Engineer: A histidine sits amid the leucines and isoleucines of a helix at our site on the target, an HNH nuclease domain-containing protein from Enterobacterales.

The target sequence is: MANFLFSRTDYLLIKDSITKGHKSWKDECLTVLKAKIKEYLKARQRFVCCYCLRSFHGEFNFVIDIEHILPKHKHTEHMFELENLAASCKRCNMKMKGRRIDFLKDSFIGSSDPFAKEHYLFIHPNRDVFEDHIDYEYHQKGRDIMVFYRPIKDSSKGKYNIDFFKLEQLSVNSFSKAQGLDVEDEDHYDGNPDDDDIDDEEEQLKSSLHADIDSEIEKLFNSKL

The starting minibinder, 63 residues long, is: MSEIQREAVRIFDRIMSKLKSVDLMQDGWDYFKFRMRQEGYLDPELDEELRKALHRQVRILRQ

Predicted complex (target, then binder):
Amino acid sequence: MANFLFSRTDYLLIKDSITKGHKSWKDECLTVLKAKIKEYLKARQRFVCCYCLRSFHGEFNFVIDIEHILPKHKHTEHMFELENLAASCKRCNMKMKGRRIDFLKDSFIGSSDPFAKEHYLFIHPNRDVFEDHIDYEYHQKGRDIMVFYRPIKDSSKGKYNIDFFKLEQLSVNSFSKAQGLDVEDEDHYDGNPDDDDIDDEEEQLKSSLHADIDSEIEKLFNSKL
Amino acid sequence: MSEIQREAVRIFDRIMSKLKSVDLMQDGWDYFKFRMRQEGYLDPELDEELRKALHRQVRILRQ
Repeated sequence: MANFLFSRTDYLLIKDSITKGHKSWKDECLTVLKAKIKEYLKARQRFVCCYCLRSFHGEFNFVIDIEHILPKHKHTEHMFELENLAASCKRCNMKMKGRRIDFLKDSFIGSSDPFAKEHYLFIHPNRDVFEDHIDYEYHQKGRDIMVFYRPIKDSSKGKYNIDFFKLEQLSVNSFSKAQGLDVEDEDHYDGNPDDDDIDDEEEQLKSSLHADIDSEIEKLFNSKL
Repeated sequence: MSEIQREAVRIFDRIMSKLKSVDLMQDGWDYFKFRMRQEGYLDPELDEELRKALHRQVRILRQ
């Protein structure tokens, strides 16, 4: 069975990590848990990138990211929710999506299901069926390569996804030595975009807000008794 | 709704009215519900009233 279960130890690590905040994602104590999650996500997706469907077959683990669909620096409460997690290539995760949230519709605000596919302008890796929106074909025979991404039935999600992730750049109708190696993509990797250290002001505002809420709730229940 | 719950909605609305970003409003909404749930006072009616207050304040901020 390919089903995934967090152990009691895993839940303790998760609770501690969420309490510490999103920067804890890099903590060494999470190494084994993150490896377990990554292997599950890769298998669940049949070893393709969640956004571009390019194969991970034969790829080193360091080129495969655990993707937070809702970024962990804004949605730390979802940092370990499997519905919010997918396996992504570094191109899609780091270069195309990065820290953006402009793919979220207003229906996301105040929603009881933050993963509902209706909230997302792009194809949600875990709630949409990619093949309903984009026809992806990769064919290689020797040095002859054909790759295309075509939106199905003028799907708005298909068109958005192709534009958001610049999937036309991956299309090939001629010889190419290796998929993705002809892209002018420097190995300028300085970590997951979600792991940026620059968010102190936002974190301070959230902490202040939570303290204000705590104070008001305490007053409310103390004054009634 | 109980009197405690009605007062909670007024408190929530006041807190949200001071916020300058939708992201903070979303975060505050989630946390306020968490706290009311801890106290045992989050039922479907209160949940809906807090959601209405959130949407009202988001509209005000965006005007």

Analyst: That histidine is target H210. Every structure and outcome we discuss is a prediction, with no binding measurement behind it.

Engineer: Substitutions are always in the binder, and the residues they contact are the target's. Round one is F to D at position 32, in helix 2, where phenylalanine rests against I213 and I217. What happens?

Analyst: It is predicted to be very harmful, and no reliable binding pose emerges. Burying a charge against two isoleucines is probably too costly. The starting design remains the incumbent, our best so far.

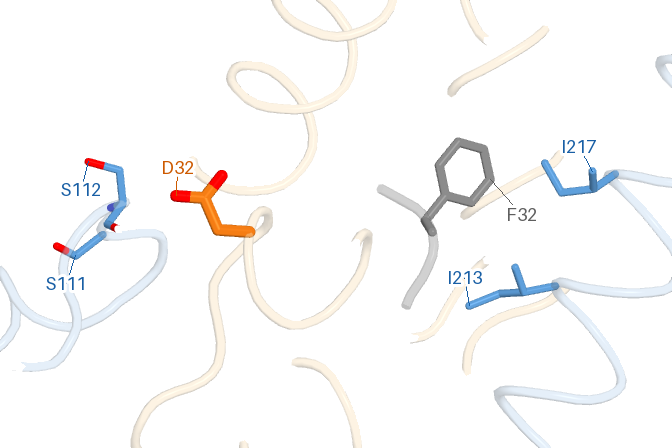
F to D at position 32, overlaid on the earlier pose near target I213 and I217, with the old side chain gray, the new orange and target residues blue. The close-ups each come from a single predicted structure, whose polar contacts are dashed; the text counts only contacts that most of the models share.

Engineer: What about W to S at position 29 with Y to V at 31? The tryptophan touches G110; the tyrosine touches H210 and I213 and hydrogen-bonds to D214.

Analyst: The calculation strongly disfavors the pair and cannot place the binder with confidence. Losing aromatic surface may be responsible, at either position.

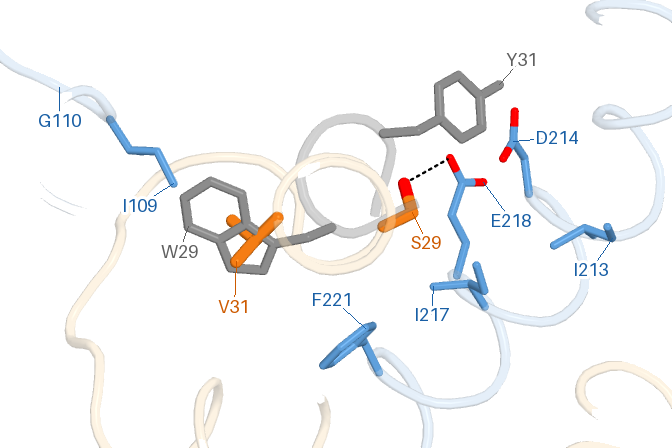
W to S at 29 and Y to V at 31, near target G110, I213 and D214.

Engineer: Next come L to F at loop position 19, against L209, and R to K at 62, in helix 3, which salt-bridges D106.

Analyst: Together they are predicted to be harmless, and the incumbent stays. Phenylalanine still meets L209, while lysine finds no lasting partner, suggesting that bridge is dispensable.

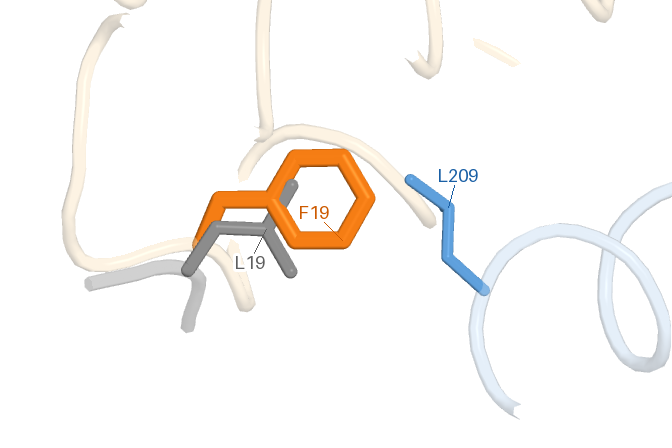
L to F at 19, beside target L209.

Engineer: And I to V at position 11, in helix 1, with L to I at 24? The former contacts E216 and L220, the latter L205 and K206.

Analyst: The modelled interface fares about the same, so neither is kept. Valine retains only E216, isoleucine grazes E202 and L209, and binder R51 gains target S112. This packing seems somewhat forgiving.

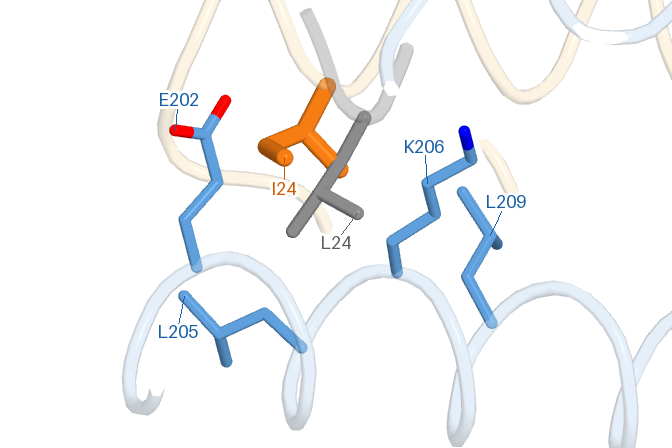
L to I at 24, near target E202, L205, K206 and L209.

Engineer: Round five pairs K to G at position 20, a loop residue without a stable partner, with Y to R at 31, where tyrosine meets H210, I213 and D214.

Analyst: The pair is predicted to be helpful and joins the incumbent. Glycine stays unengaged. Arginine retains H210 and I213, salt-bridges E77 and D214, and hydrogen-bonds to the backbone of I18 and T19. Its long, positive side chain plausibly suits this acidic spot, though this round doesn't isolate it.

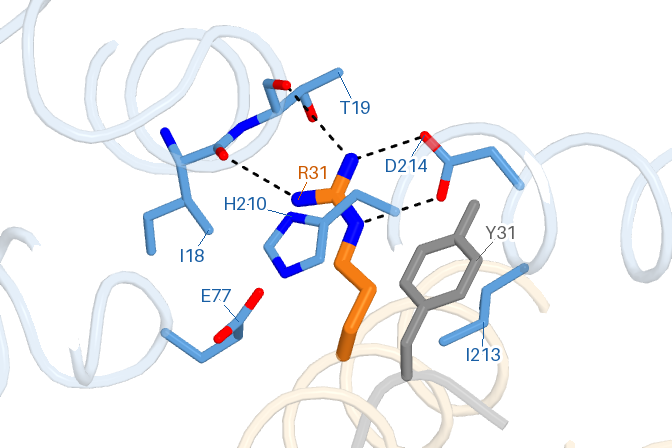
Y to R at 31, among target I18, T19, E77 and D214.

Engineer: How does G to Y at position 28 fare? That helix 2 glycine only brushes L209 and I213.

Analyst: It is expected to hurt. Tyrosine does lie against both, but binder D30 now approaches the like-charged target E77. The bulk may shift how the helix sits.

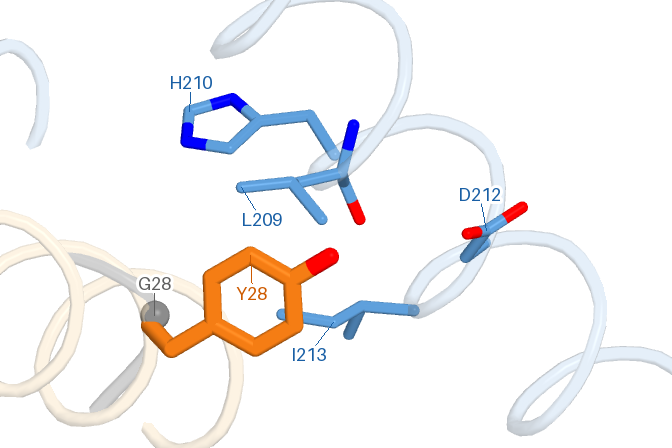
G to Y at 28, beside target L209 and I213.

Engineer: Take I to T at position 15, which contacts I213, plus R to Q at 31, which bridges E77 and D214.

Analyst: The modelled interface deteriorates. Threonine makes only glancing contact. Glutamine hydrogen-bonds to D214 but loses the salt bridges and backbone bonds, and binder R14 loses its bridge to target E216. Either substitution could contribute.

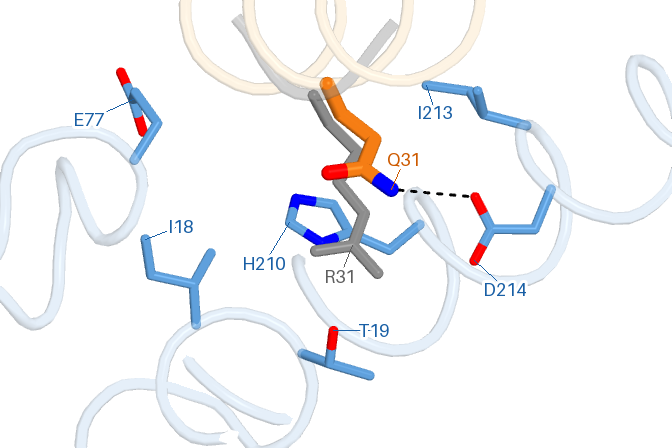
R to Q at 31, near target E77, H210 and D214.

Engineer: Suppose that bridging arginine reverts, R to Y at position 31, alongside V to I at 58, which skims I109.

Analyst: That is disfavored by the calculation. Isoleucine likewise skims I109, while tyrosine resumes its original contacts without E77, I18 or T19. Since binder G20 remains, arginine looks the likelier source of the earlier gain.

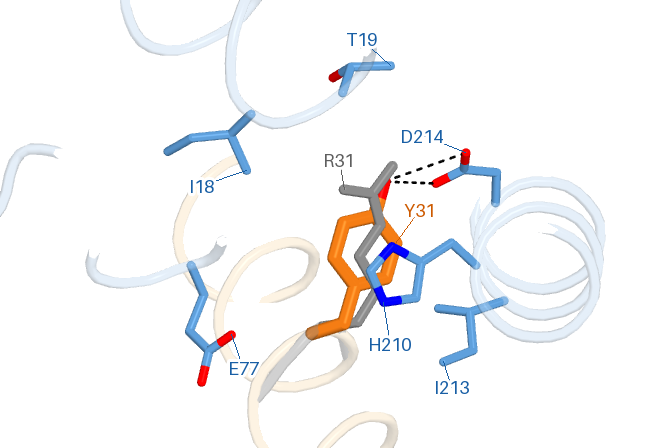
R to Y at 31, near target E77, H210 and D214.

Engineer: What of W to N at position 29, against G110, with R to K at 35, which contacts I217 and salt-bridges D214?

Analyst: They are expected to hurt badly, leaving no trustworthy pose. Both rounds replacing binder W29 end this way, hinting that it matters, but each includes another substitution.

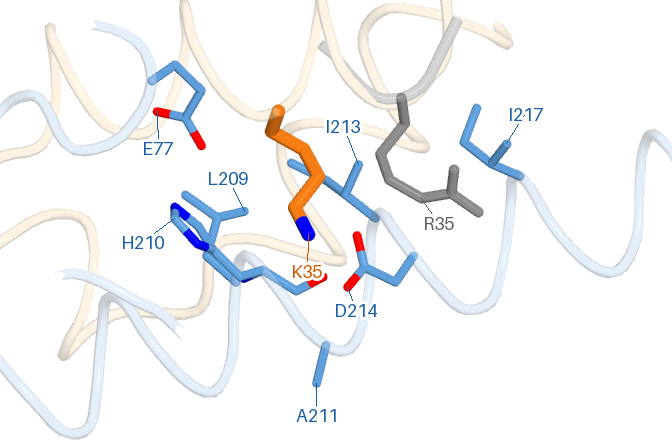
R to K at 35, overlaid on the earlier pose near target D214 and I217.

Engineer: Round ten has D to N at position 30, which touches E77, and R to L at 31, again replacing the bridge between E77 and D214.

Analyst: This is predicted to be harmful. Asparagine hydrogen-bonds to E77, but leucine keeps only H210 and I213. Hydrophobic contact apparently cannot replace arginine's polar network.

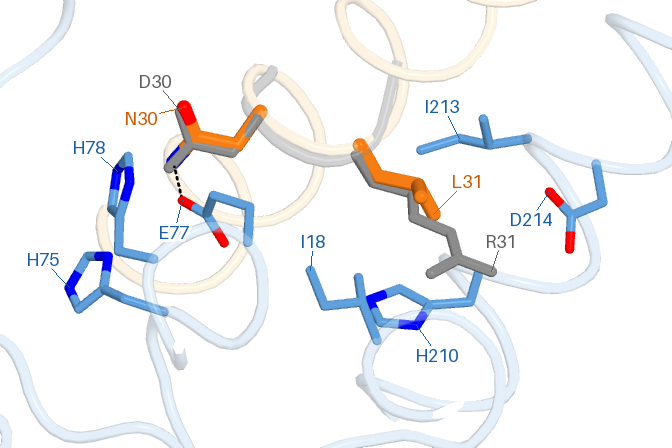
D to N at 30 and R to L at 31, near target E77, H210 and I213.

Engineer: And E to K at position 7, against L220, with R to G at 62, the partner of D106?

Analyst: The pair is heavily disfavored, with no dependable pose. Losing the D106 bridge is tolerated in round three, so the charge reversal or a glycine-weakened helix seems more suspect.

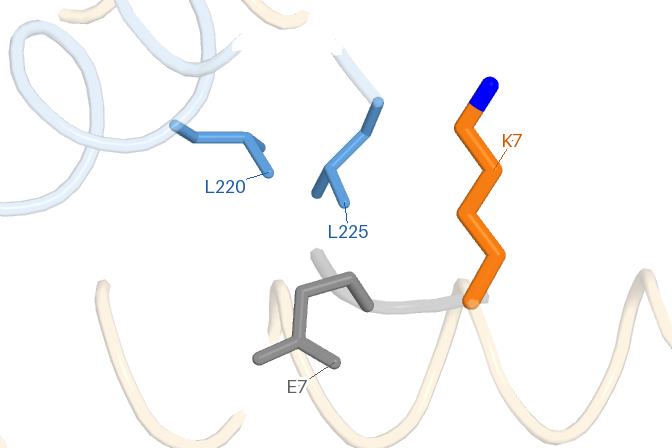
E to K at 7, overlaid on the earlier pose near target L220.

Engineer: Next is D to S at position 27, in helix 2. The aspartate touches K206, hydrogen-bonds to H210 and lies near E77.

Analyst: The modelled interface improves greatly, giving a new incumbent. Serine keeps a hydrogen bond to H210, probably while relieving repulsion from E77. Binder I4 and L24 also gain contact with target K224 and K206, respectively.

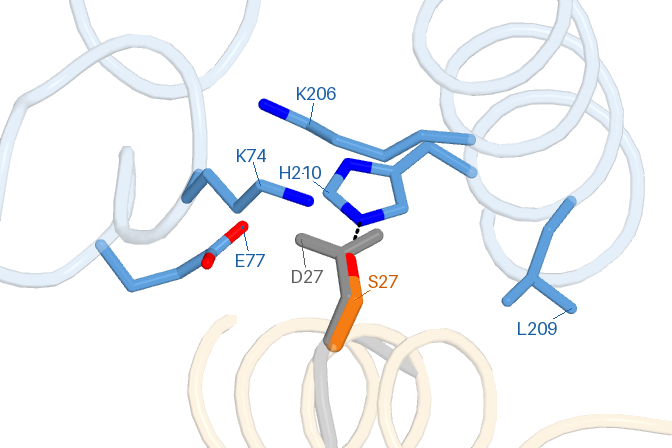
D to S at 27, near target E77, K206 and H210.

Engineer: Consider I to M at position 4, against L220, F221 and K224, with L to S at 54, which hardly reaches G110.

Analyst: They are predicted to be very harmful. Methionine keeps the same partners, serine has no persistent one, and binder Q38 loses its bond to target T19. These small changes don't explain so large a drop.

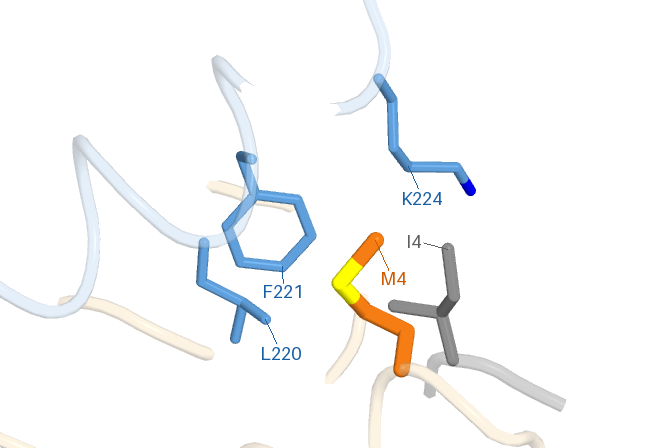
I to M at 4, beside target L220, F221 and K224.

Engineer: What does R to H at position 31 do alone? Arginine still links E77, D214 and the backbone of I18 and T19.

Analyst: The modelled interface deteriorates sharply. Histidine touches H210 and I213 and hydrogen-bonds to D214, but lacks the salt bridges and backbone bonds. This isolates arginine's value, which likely comes from reach and charge.

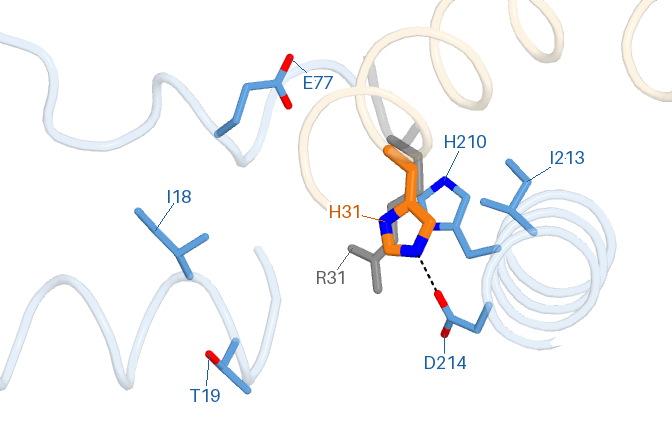
R to H at 31, among target I18, T19, E77 and D214.

Engineer: Now F to V at position 34 and Q to M at 38. Phenylalanine covers I18, T19 and E77; glutamine touches K15 and hydrogen-bonds to T19.

Analyst: The calculation strongly disfavors them. Valine keeps only E77 and methionine only K15, so helix 2 probably loses useful support around target I18 and T19.

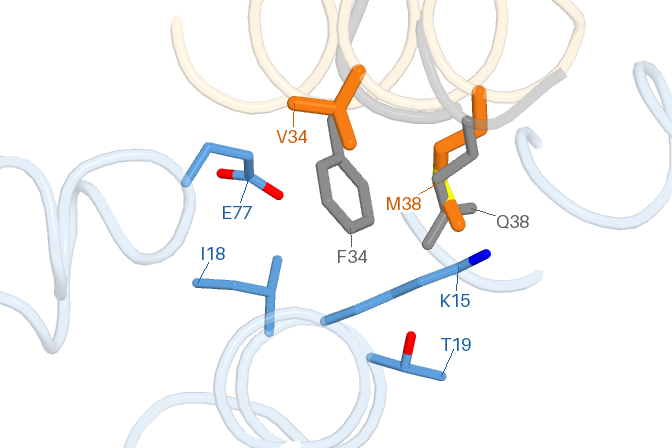
F to V at 34 and Q to M at 38, near target K15, I18, T19 and E77.

Engineer: How about L to Y at position 19, on L209, with R to L at 51, on G110?

Analyst: These are expected to hurt considerably. Both contacts survive, and tyrosine adds a hydrogen bond to D212, which binder K18 now salt-bridges. Binder H55 loses its hold on target G110, which may outweigh those gains.

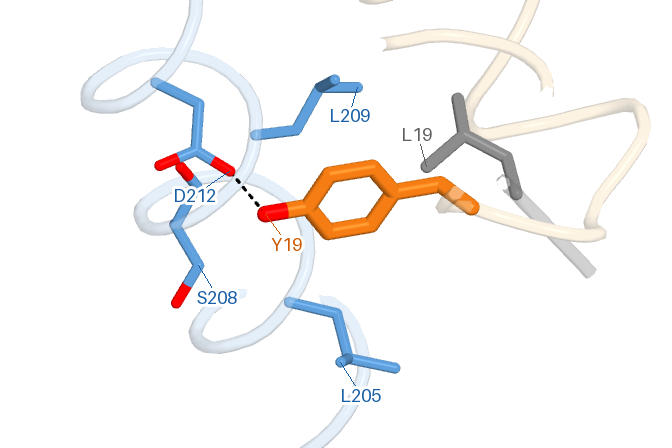
L to Y at 19, beside target L209 and D212.

Engineer: Then D to E at position 30, against E77, with F to W at 34, over I18, T19 and E77?

Analyst: The combination is favored by the calculation and becomes the incumbent. Glutamate reaches H75 with a hydrogen bond, though it remains near E77, and tryptophan extends the ring's contacts to K15. Either could help, despite binder Q38 losing its bond to target T19.

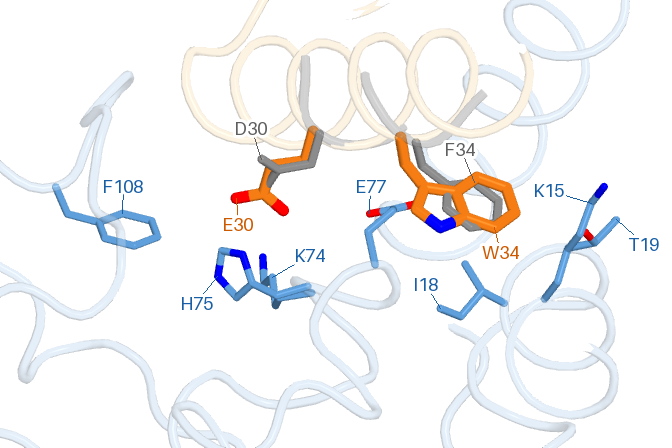
D to E at 30 and F to W at 34, near target K15, H75 and E77.

Engineer: And Y to G at position 41, a loop residue leaning on F221?

Analyst: It is predicted to be harmless, with no gain, so tyrosine stays. Glycine scarcely reaches F221, but other binder residues may cover that ring adequately.

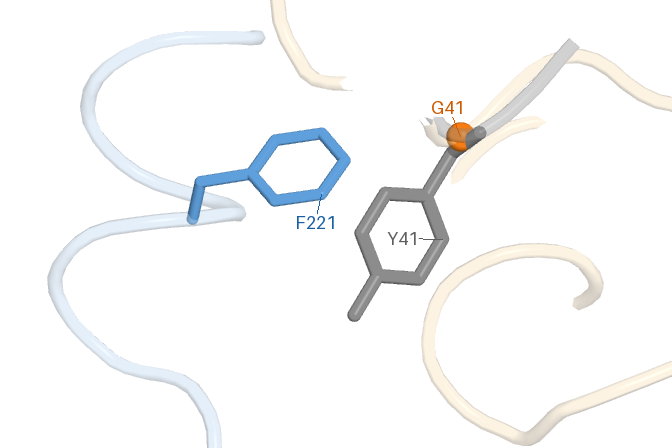
Y to G at 41, beside target F221.

Engineer: Which design comes out best overall?

Analyst: The incumbent carrying G20, S27, E30, R31 and W34. It is strongly favored over the start, with a confidently predicted interface.

Its sequence is: MSEIQREAVRIFDRIMSKLGSVDLMQSGWERFKWRMRQEGYLDPELDEELRKALHRQVRILRQ

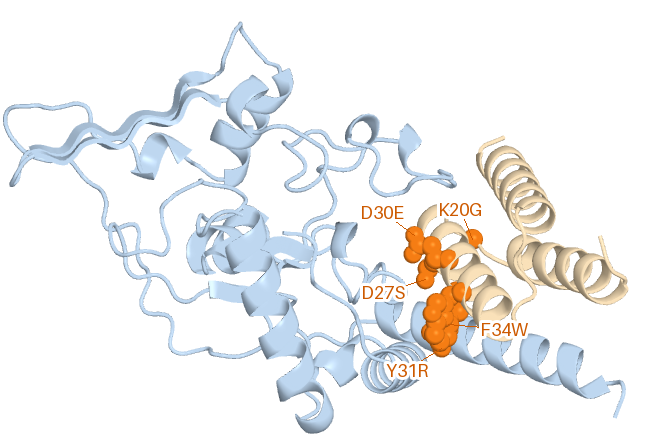
The final complex, with the target pale blue, the binder pale orange and substituted side chains as orange spheres.

Engineer: So what does this target want from a binder?

Analyst: The predictions favor an interface centered on binder helix 2. The clearest preferences are a small, neutral hydrogen-bonder at 27 for target H210, arginine at 31 spanning target E77 and D214, and a hydrophobic residue at 32 against target I213 and I217. Paired substitutions suggest, less firmly, large aromatics at 29 and 34, glutamate at 30 and arginine at 35.

They disfavor acids at 27 and 32, a bulky ring at 28, and shorter or neutral replacements at 31. Extra contacts alone are no guarantee of better predicted binding.